# Side-chain replacements in a minibinder for a phage major tail protein

The target is a phage major tail protein of the TP901-1 family, or possibly one domain of it. Its site comprises a strand, the loop that follows it and a neighboring helix, which a 91-residue minibinder meets mainly through its first and third helices.

Target sequence: MASKITGMKVKLYIKDAATGKVLAGQRNASLSRSAETIDATSKDTEGFWKESLQGFKEFSIDADGAFIESDEAYSILETAYVNSENVDVYLELPSGTKYEGNCTITDFSLDFPYDDLVTYSLSLRGSGALVVTTAAQA

Starting binder sequence: SNDAGLTPKERRQKRIREYMEMLKQMQKDAKRIKATGDKKKFKKFLKKNIRKLEKMLDYLNSIDDPKDKHLKNALTHVELLKRRFKLFYAQ

Predicted starting complex, target first:
């Protein structure tokens, strides 16, 4: 019998040492993964078919939401973004499964509407491995 | 007021909206210039725009209307972008 999954959202946490700080006001977060294709065919041999292998993998994370200036996660992000420093992050599913990695901040844009809160748009590019931990192994 | 039929308060709110659009453009320009890698050009841009943001704050702080939520919003927004630009400039 299939379990019921109700209205669950992925959450992005910004790590401060071992502690994850949820990004307050967060509305959306998404994870993208891809792999490069490596051409394994010698270019000195005319007429042969190309051969490819799966190369380096990469991941990226996009998030957006309402900006809350006093939030600890924002302070960590702002400092890292300004100083061109990496951040450790994880995405947590309702099941407790975590997708963890180190990221560069490629974009951290703010929007300043006249009659609404400041909103943010965050883009992270993975640096190194994306580690998946399931709740059953925690 | 005789300008386009706007009251003084309506003219103030129009100026606040213009400020919000200027903040949006400043951030777009900052991203574009930062992406070039030209640190000297970026510092010049930051210095110039920090000064503009300070002038915006001078104007907004001169308005004595503590119940105006749009004024309070504008002060917060301008202060936030100025703070970010100052952090960039200090690098």
């Amino acid at each position: 019998m299939a379990s019921k999954i109700t209205g669950m959202k992925v959450k992005l946490y910004i790590k401060d040492a071992a502690t994850g700080k949820v990004l307050a006001g967060q509305r959306n977060a998404s994870l993208s993964r891809s792999a490069e294709t490596i051409d394994a065919t010698s270019k000195d041999t005319e007429g042969f078919w190309k051969e490819s292998l799966q190369g380096f993998k990469e991941f990226s994370i996009d998030a957006d939401g309402a900006f809350i200036e006093s939030d600890e996660a924002y302070s960590i992000l702002e400092t890292a973004y300004v100083n061109s420093e990496n951040v450790d992050v994880y995405l947590e599913l309702p099941s407790g499964t975590k997708y963890e990695g180190n990221c560069t901040i490629t974009d951290f844009s703010l929007d300043f509407p006249y009659d609404d809160l400041v909103t943010y748009s965050l883009s992270l590019r993975g640096s190194g491995a994306l580690v998946v931990t399931t709740a059953a192994q925690a | 007021s005789n300008d386009a039929g706007l009251t003084p308060k309506e003219r103030r709110q129009k100026r606040i909206r213009e400020y919000m659009e200027m903040l949006k453009q400043m951030q777009k320009d900052a991203k574009r210039i930062k992406a070039t890698g030209d640190k000297k050009k970026f510092k010049k841009f930051l210095k110039k725009n920090i000064r503009k943001l300070e002038k915006m704050l001078d104007y907004l702080n001169s308005i004595d209307d503590p119940k105006d939520k749009h004024l309070k919003n504008a002060l917060t927004h301008v202060e936030l972008l100025k703070r970010r630009f100052k952090l960039f400039y200090a690098q």

All structures and binding outcomes here are computed predictions, not measurements. Each design makes replacements in the reference, meaning the best binder so far, and is compared with it.

## The target loop and the binder's C terminus

The first design combines L23I and N73I. Binder L23, in helix 1, rests against target F112, while binder N73, in helix 3, hydrogen-bonds to the backbone of target D116. One would expect this variant to bind much more weakly than the starting reference. It cannot be placed reliably on the target. An isoleucine side chain cannot supply asparagine's hydrogen bond, but either replacement could be responsible.

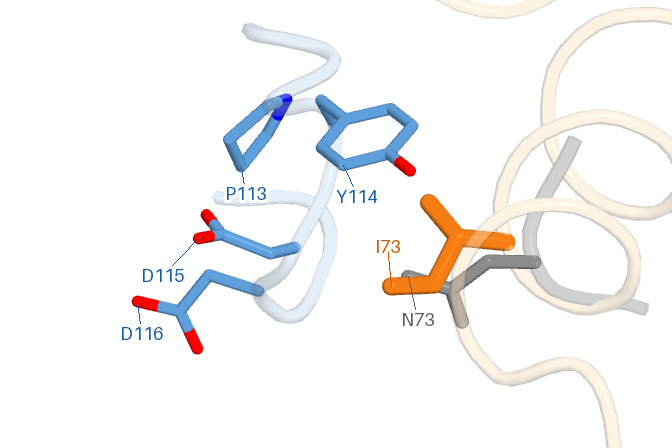
N73I is overlaid on the reference pose near target P113, Y114, D115 and D116, with the old side chain gray, the new one orange and target residues blue. Dashes in these pictures mark polar contacts in a single prediction; only those that persist from model to model count as bonds in the text.

Q91D changes the binder's last residue, which touches V82 in the target helix. Once it is made, the predicted interaction is undermined. No dependable binding geometry emerges; aspartate's shorter reach and negative charge may both suit this nonpolar neighbor poorly.

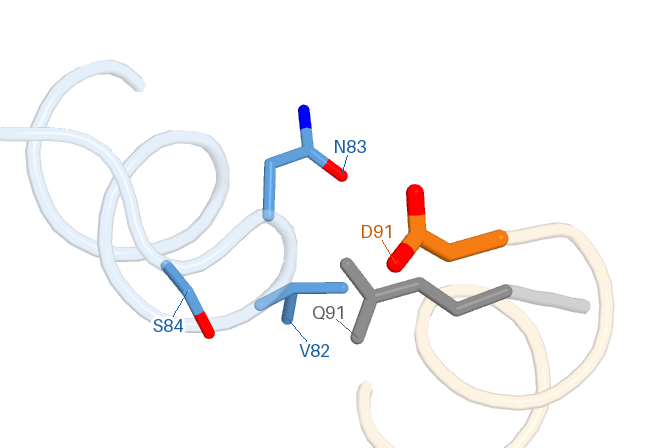
Q91D is shown beside target V82, N83 and S84.

L23I is next paired with Q27F. Binder L23 contacts target F112, and binder Q27, a helical turn away, lies against target S109 and hydrogen-bonds to the L110 backbone. Predicted binding under this pair is severely impaired. The binder's position becomes uncertain. Phenylalanine cannot reproduce the bond to the strand, although its effect is not separated from that of L23I.

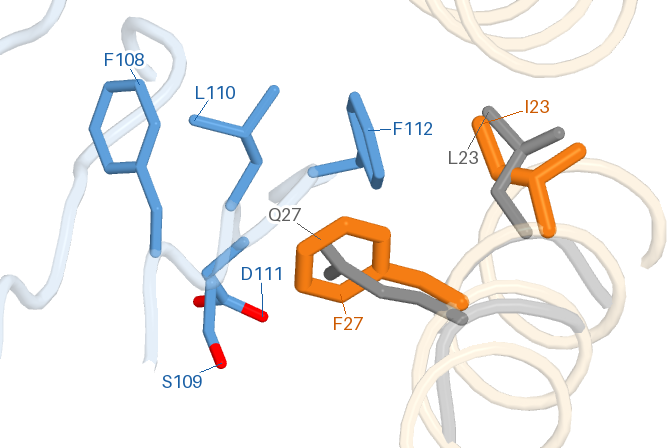
Q27F and L23I are overlaid on the reference pose along target F108 to F112.

L23Q alone puts an amide in place of the leucine beside target F112. This variant would be expected to bind far more weakly than the reference. The model yields no trustworthy complex, which suggests that position 23 needs a nonpolar side chain to cover the aromatic ring or to support the binder's fold.

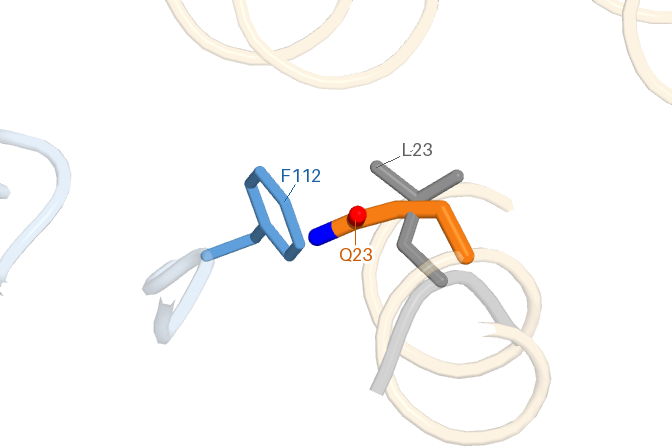
L23Q is overlaid on the reference pose beside target F112.

I16M and L53M introduce methionines in helices 1 and 2. Binder I16 leans on target Y114, whereas binder L53 has no persistent target contact. Once both are made, the modeled interaction is greatly strengthened, and this design becomes the reference.

Binder M16 still meets target Y114, and binder M53 makes no lasting contact, while binder Q13 and H70 lose their hydrogen bonds to that tyrosine. These contacts do not explain the gain. Flexible methionine may fit the ring or the binder's interior better, but neither replacement can be credited alone.

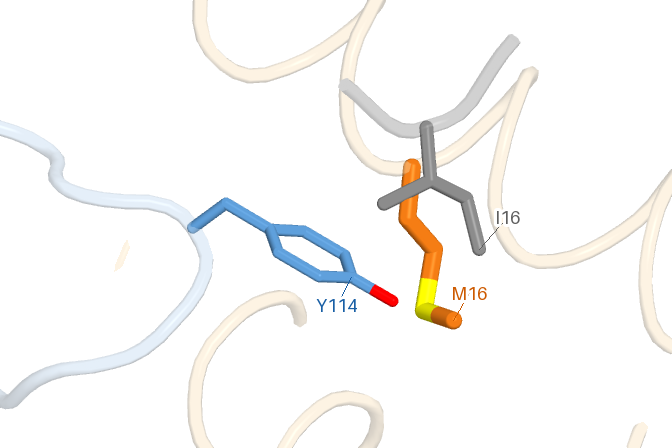
I16M is shown against target Y114.

## The strand and the adjoining hydrophobic surface

With both methionines carried forward, Q27I replaces the glutamine that now touches target L110 and hydrogen-bonds to its backbone. Binding under this replacement is predicted to be greatly impaired. No reliable arrangement is found. Exposed backbone groups on a strand favor polar partners, so losing the glutamine amide is a likely cause, consistent with the earlier design containing Q27F.

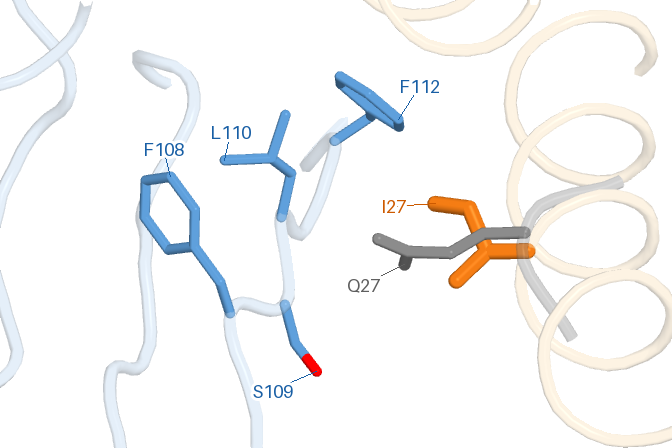
Q27I is shown with target F108, S109, L110 and F112.

K24M and L80W alter both contacting helices. Binder K24 lies against target F112, and binder L80 sits among target F67, Y74, L110 and V118. One would expect weaker binding from this variant than from the reference.

Binder M24 touches target D111 and F112, while binder W80 keeps target F67 and L110 but trades Y74 and V118 for E69 and F112. Binder K31 gains packing with target D107 but loses its bond to S109, and binder M20 and Q27 also lose some packing. The bulky indole may shift the helices, though K24M could contribute.

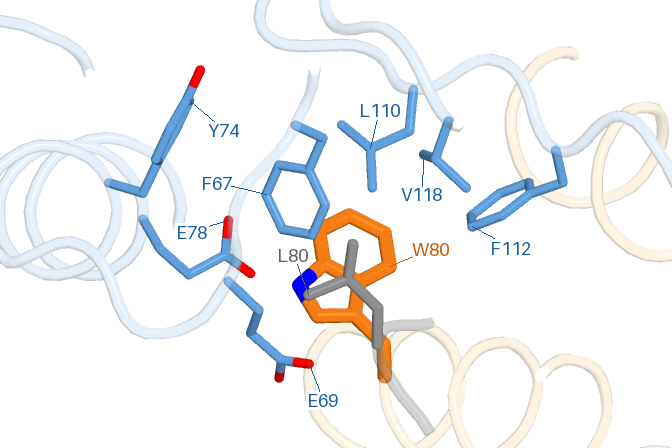
L80W is shown among target F67, E69, Y74, L110, F112 and V118.

Q27A and K31E change the polar residues facing the strand. Binder Q27 bonds to the target L110 backbone, and binder K31 forms a salt bridge with target D107 and a hydrogen bond with S109. Once the pair is introduced, the computed interaction is badly undermined.

Binder A27 only grazes target L110 and F112, binder E31 instead contacts and hydrogen-bonds to target Y81, and binder L80 leaves target L110. The new bond probably cannot offset losing the strand contacts and placing a negative charge near an aspartate.

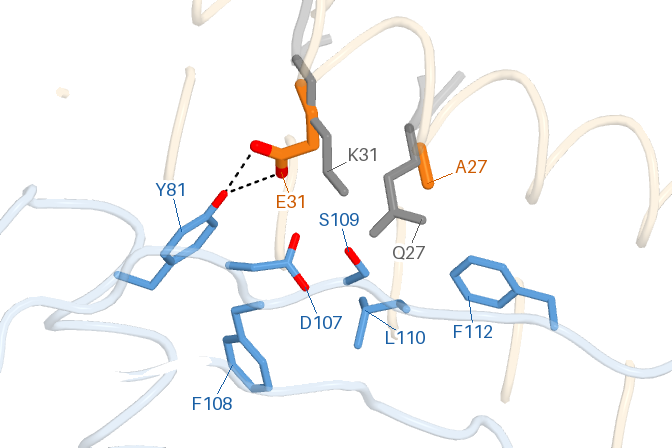
Q27A and K31E are shown with target Y81, D107, S109, L110 and F112.

Q13I is combined with Q27F, replacing the glutamines that meet target Y114 and the L110 backbone, respectively. Predicted binding is sharply impaired. The complex is too uncertain for contacts to be assigned. Q13I may play a part, but the outcome matches every other design that removes the amide at binder position 27.

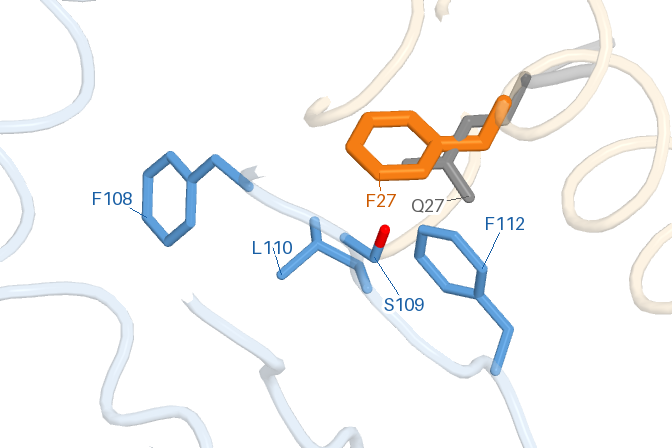
Q27F is shown beside target F108, S109, L110 and F112.

## Around target F112

H77R replaces a helix 3 histidine that touches target F112, P113 and V118 and hydrogen-bonds to the P113 and D116 backbones. The variant would be expected to bind less tightly than the reference.

Arginine keeps the backbone bonds but no longer nestles against target P113. Elsewhere, binder K34 gains a bond to target S84, binder L80 exchanges target V118 for E69, and binder M20 and K31 lose target Y114 and S109, respectively. The longer, charged side chain may be hard to accommodate without disturbing its neighbors.

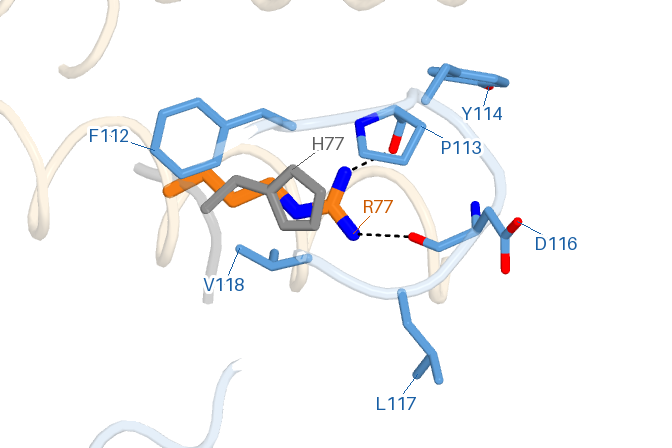
H77R is shown with target F112, P113, D116 and V118.

L23I and L81F replace binder leucines that approach target F112 from helices 1 and 3. With these in place, the modeled interaction is greatly weakened. Both new side chains still reach the ring, and binder Q27 loses its packing against target L110. So small a change does not readily explain the loss, although branching near the backbone or added aromatic bulk could spoil the fit.

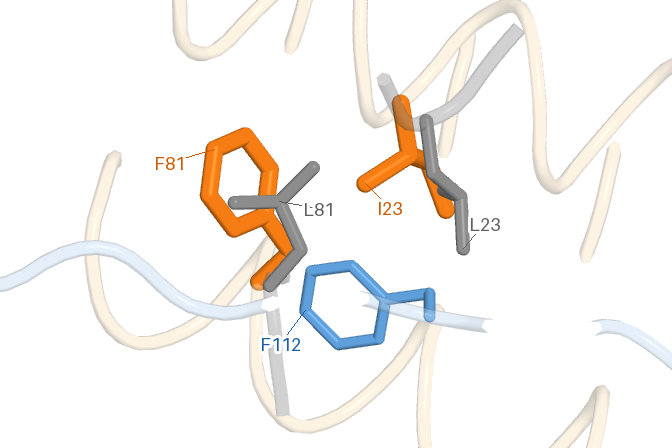
L23I and L81F are shown around target F112.

K34I and L81K change a binder lysine that only brushes target S84 and the helix 3 leucine against target F112. Binding under this pair is predicted to be severely impaired. The binder finds no well-defined placement. Burying a lysine charge at a nonpolar contact is a plausible cause, but K34I is not ruled out.

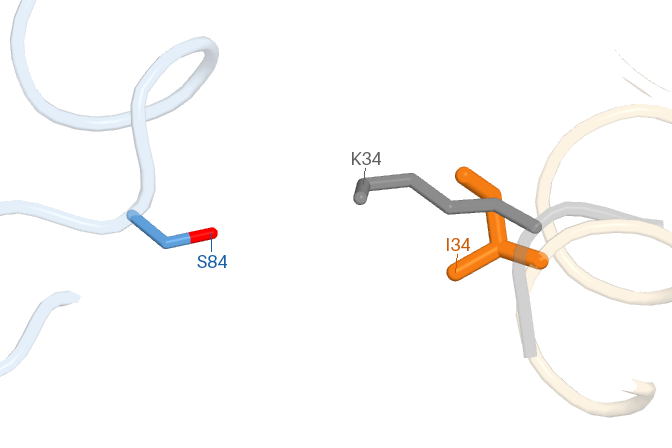
K34I is overlaid on the reference pose near target S84.

## The target helix and the neighboring strand

R84I and L87K lie near the end of helix 3. Binder R84 touches target E78, Y81 and L110, forming a salt bridge with E78 and a hydrogen bond to the F108 backbone; binder L87 covers target V82. One would expect this variant to bind far less tightly than the reference. Its orientation is unresolved. Both replacements appear to mismatch their surroundings, one depriving a carboxylate of its partner and the other setting a charge against valine.

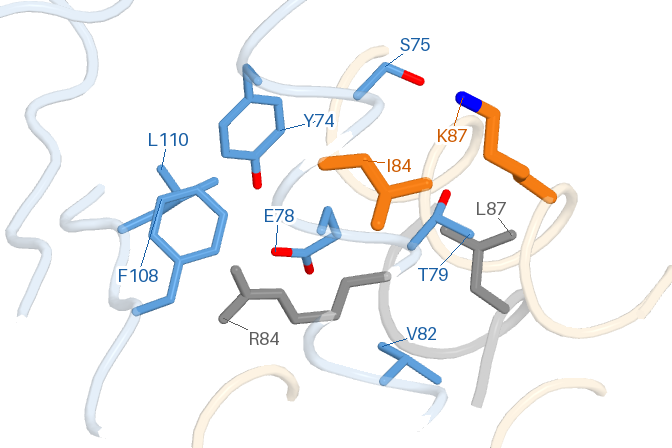
R84I and L87K are shown with target E78, V82, F108 and L110.

L23F enlarges the binder residue beside target F112, and Q91E accompanies it, replacing the glutamine that now touches target V82 and bonds to its backbone. Once both are made, the predicted interaction is heavily undermined. No credible complex results. Phenylalanine may crowd the ring, and ionized glutamate cannot donate a hydrogen bond as glutamine does, but the two effects cannot be separated.

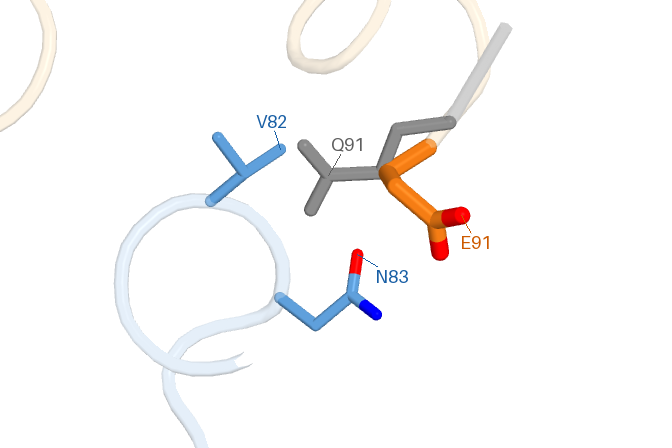
Q91E is shown beside target V82 and N83.

K31H alone replaces the lysine that pairs with target D107 and hydrogen-bonds to S109. Computed binding under this replacement is impaired. Histidine keeps neither interaction and only skims target Y81. Being shorter and mostly neutral, it probably lacks both the reach and the charge that the aspartate favors.

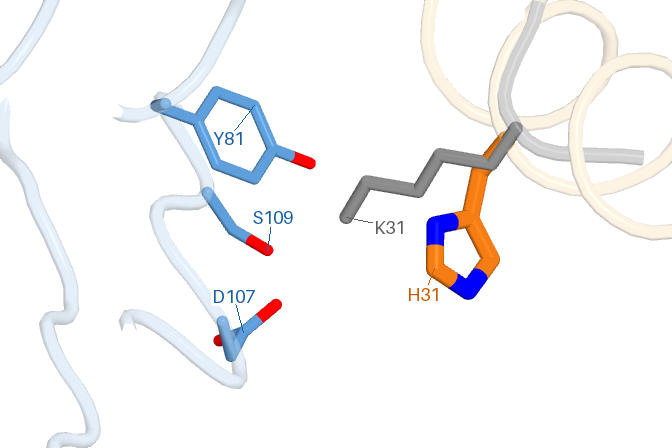
K31H is shown with target Y81, D107 and S109.

## Along the target loop

Q13K and A30G both lie in helix 1. Binder Q13 rests on target Y114, while binder A30 has no consistent target contact. This variant would be expected to bind more tightly than the reference, and it takes over that role.

Binder K13 still lies against the tyrosine, and binder G30 gains no stable contact. Lysine's long, positively charged side chain can suit an aromatic face, but the contacts show no clear cause and neither replacement is tested alone.

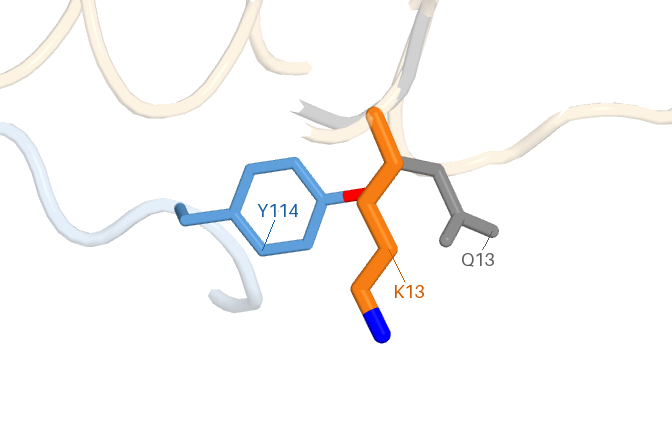
Q13K is shown against target Y114.

With Q13K and A30G retained, H77G removes a side chain that now touches target F112, P113, L117 and V118 and bonds to the P113 and D116 backbones. Once it is made, the predicted interaction is strengthened, and this design becomes the reference.

Glycine makes only glancing contact with target F112 and V118. Binder N73, T76 and R84 gain packing against target L117, V118 and F108, respectively, while binder H70, L80 and R84 lose it against target D115, V118 and L110. Less bulk may let helix 3 settle more comfortably against the loop, which would also fit the poorer result with arginine.

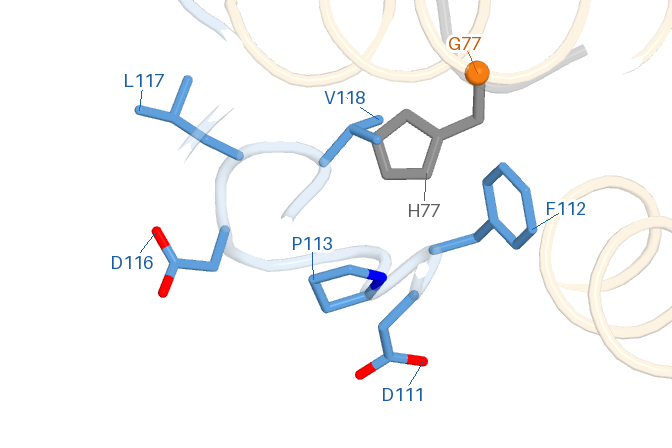
H77G is shown with target F112, P113, D116, L117 and V118.

## The complete interface

The best design overall carries Q13K, I16M, A30G, L53M and H77G, and is predicted to bind much more tightly than the starting binder, through a confidently modeled interface.

Final binder sequence: SNDAGLTPKERRKKRMREYMEMLKQMQKDGKRIKATGDKKKFKKFLKKNIRKMEKMLDYLNSIDDPKDKHLKNALTGVELLKRRFKLFYAQ

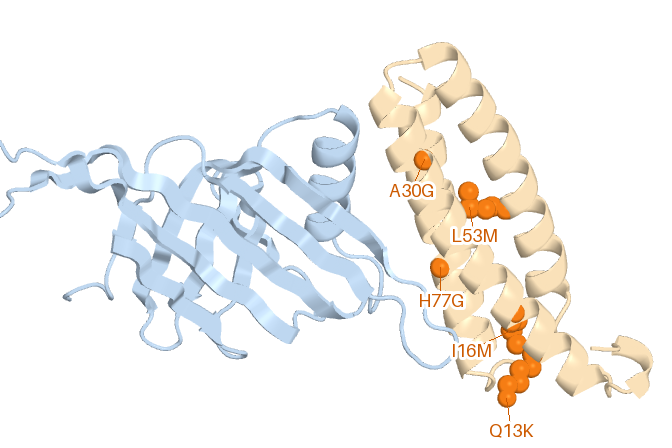
The final complex is shown with the target pale blue, the binder pale orange and the side chains that differ from the start as orange spheres.

At the target loop, the predictions favor flexible or aliphatic side chains around the aromatic rings. Binder K13, M16, R17 and H70 meet target Y114, while binder M20, L23, K24 and L81 surround target F112. Leucine is best kept at binder positions 23 and 81, since every design changing either fares much worse, although only L23Q is tested alone. At binder position 77, glycine is favored over histidine, and histidine over arginine, so room may matter more there than hydrogen bonds. The other retained replacements are supported only as pairs.

Along the target strand and helix, the predictions favor long polar side chains with matching partners: binder Q27 for the target L110 backbone, binder K31 for target D107 and S109, and binder R84 for target E78 and the F108 backbone. Nonpolar contacts flank them, with binder L80 against target F67 and Y74, and binder L87 and F88 against target V82, where the binder's neutral Q91 also bonds to the backbone. The predictions disfavor a nonpolar residue at binder position 27, loss of the positive charge at 31 and an acid at 91. On the less certain evidence of paired replacements, they also disfavor tryptophan at 80, isoleucine at 84 and lysine at 81 or 87.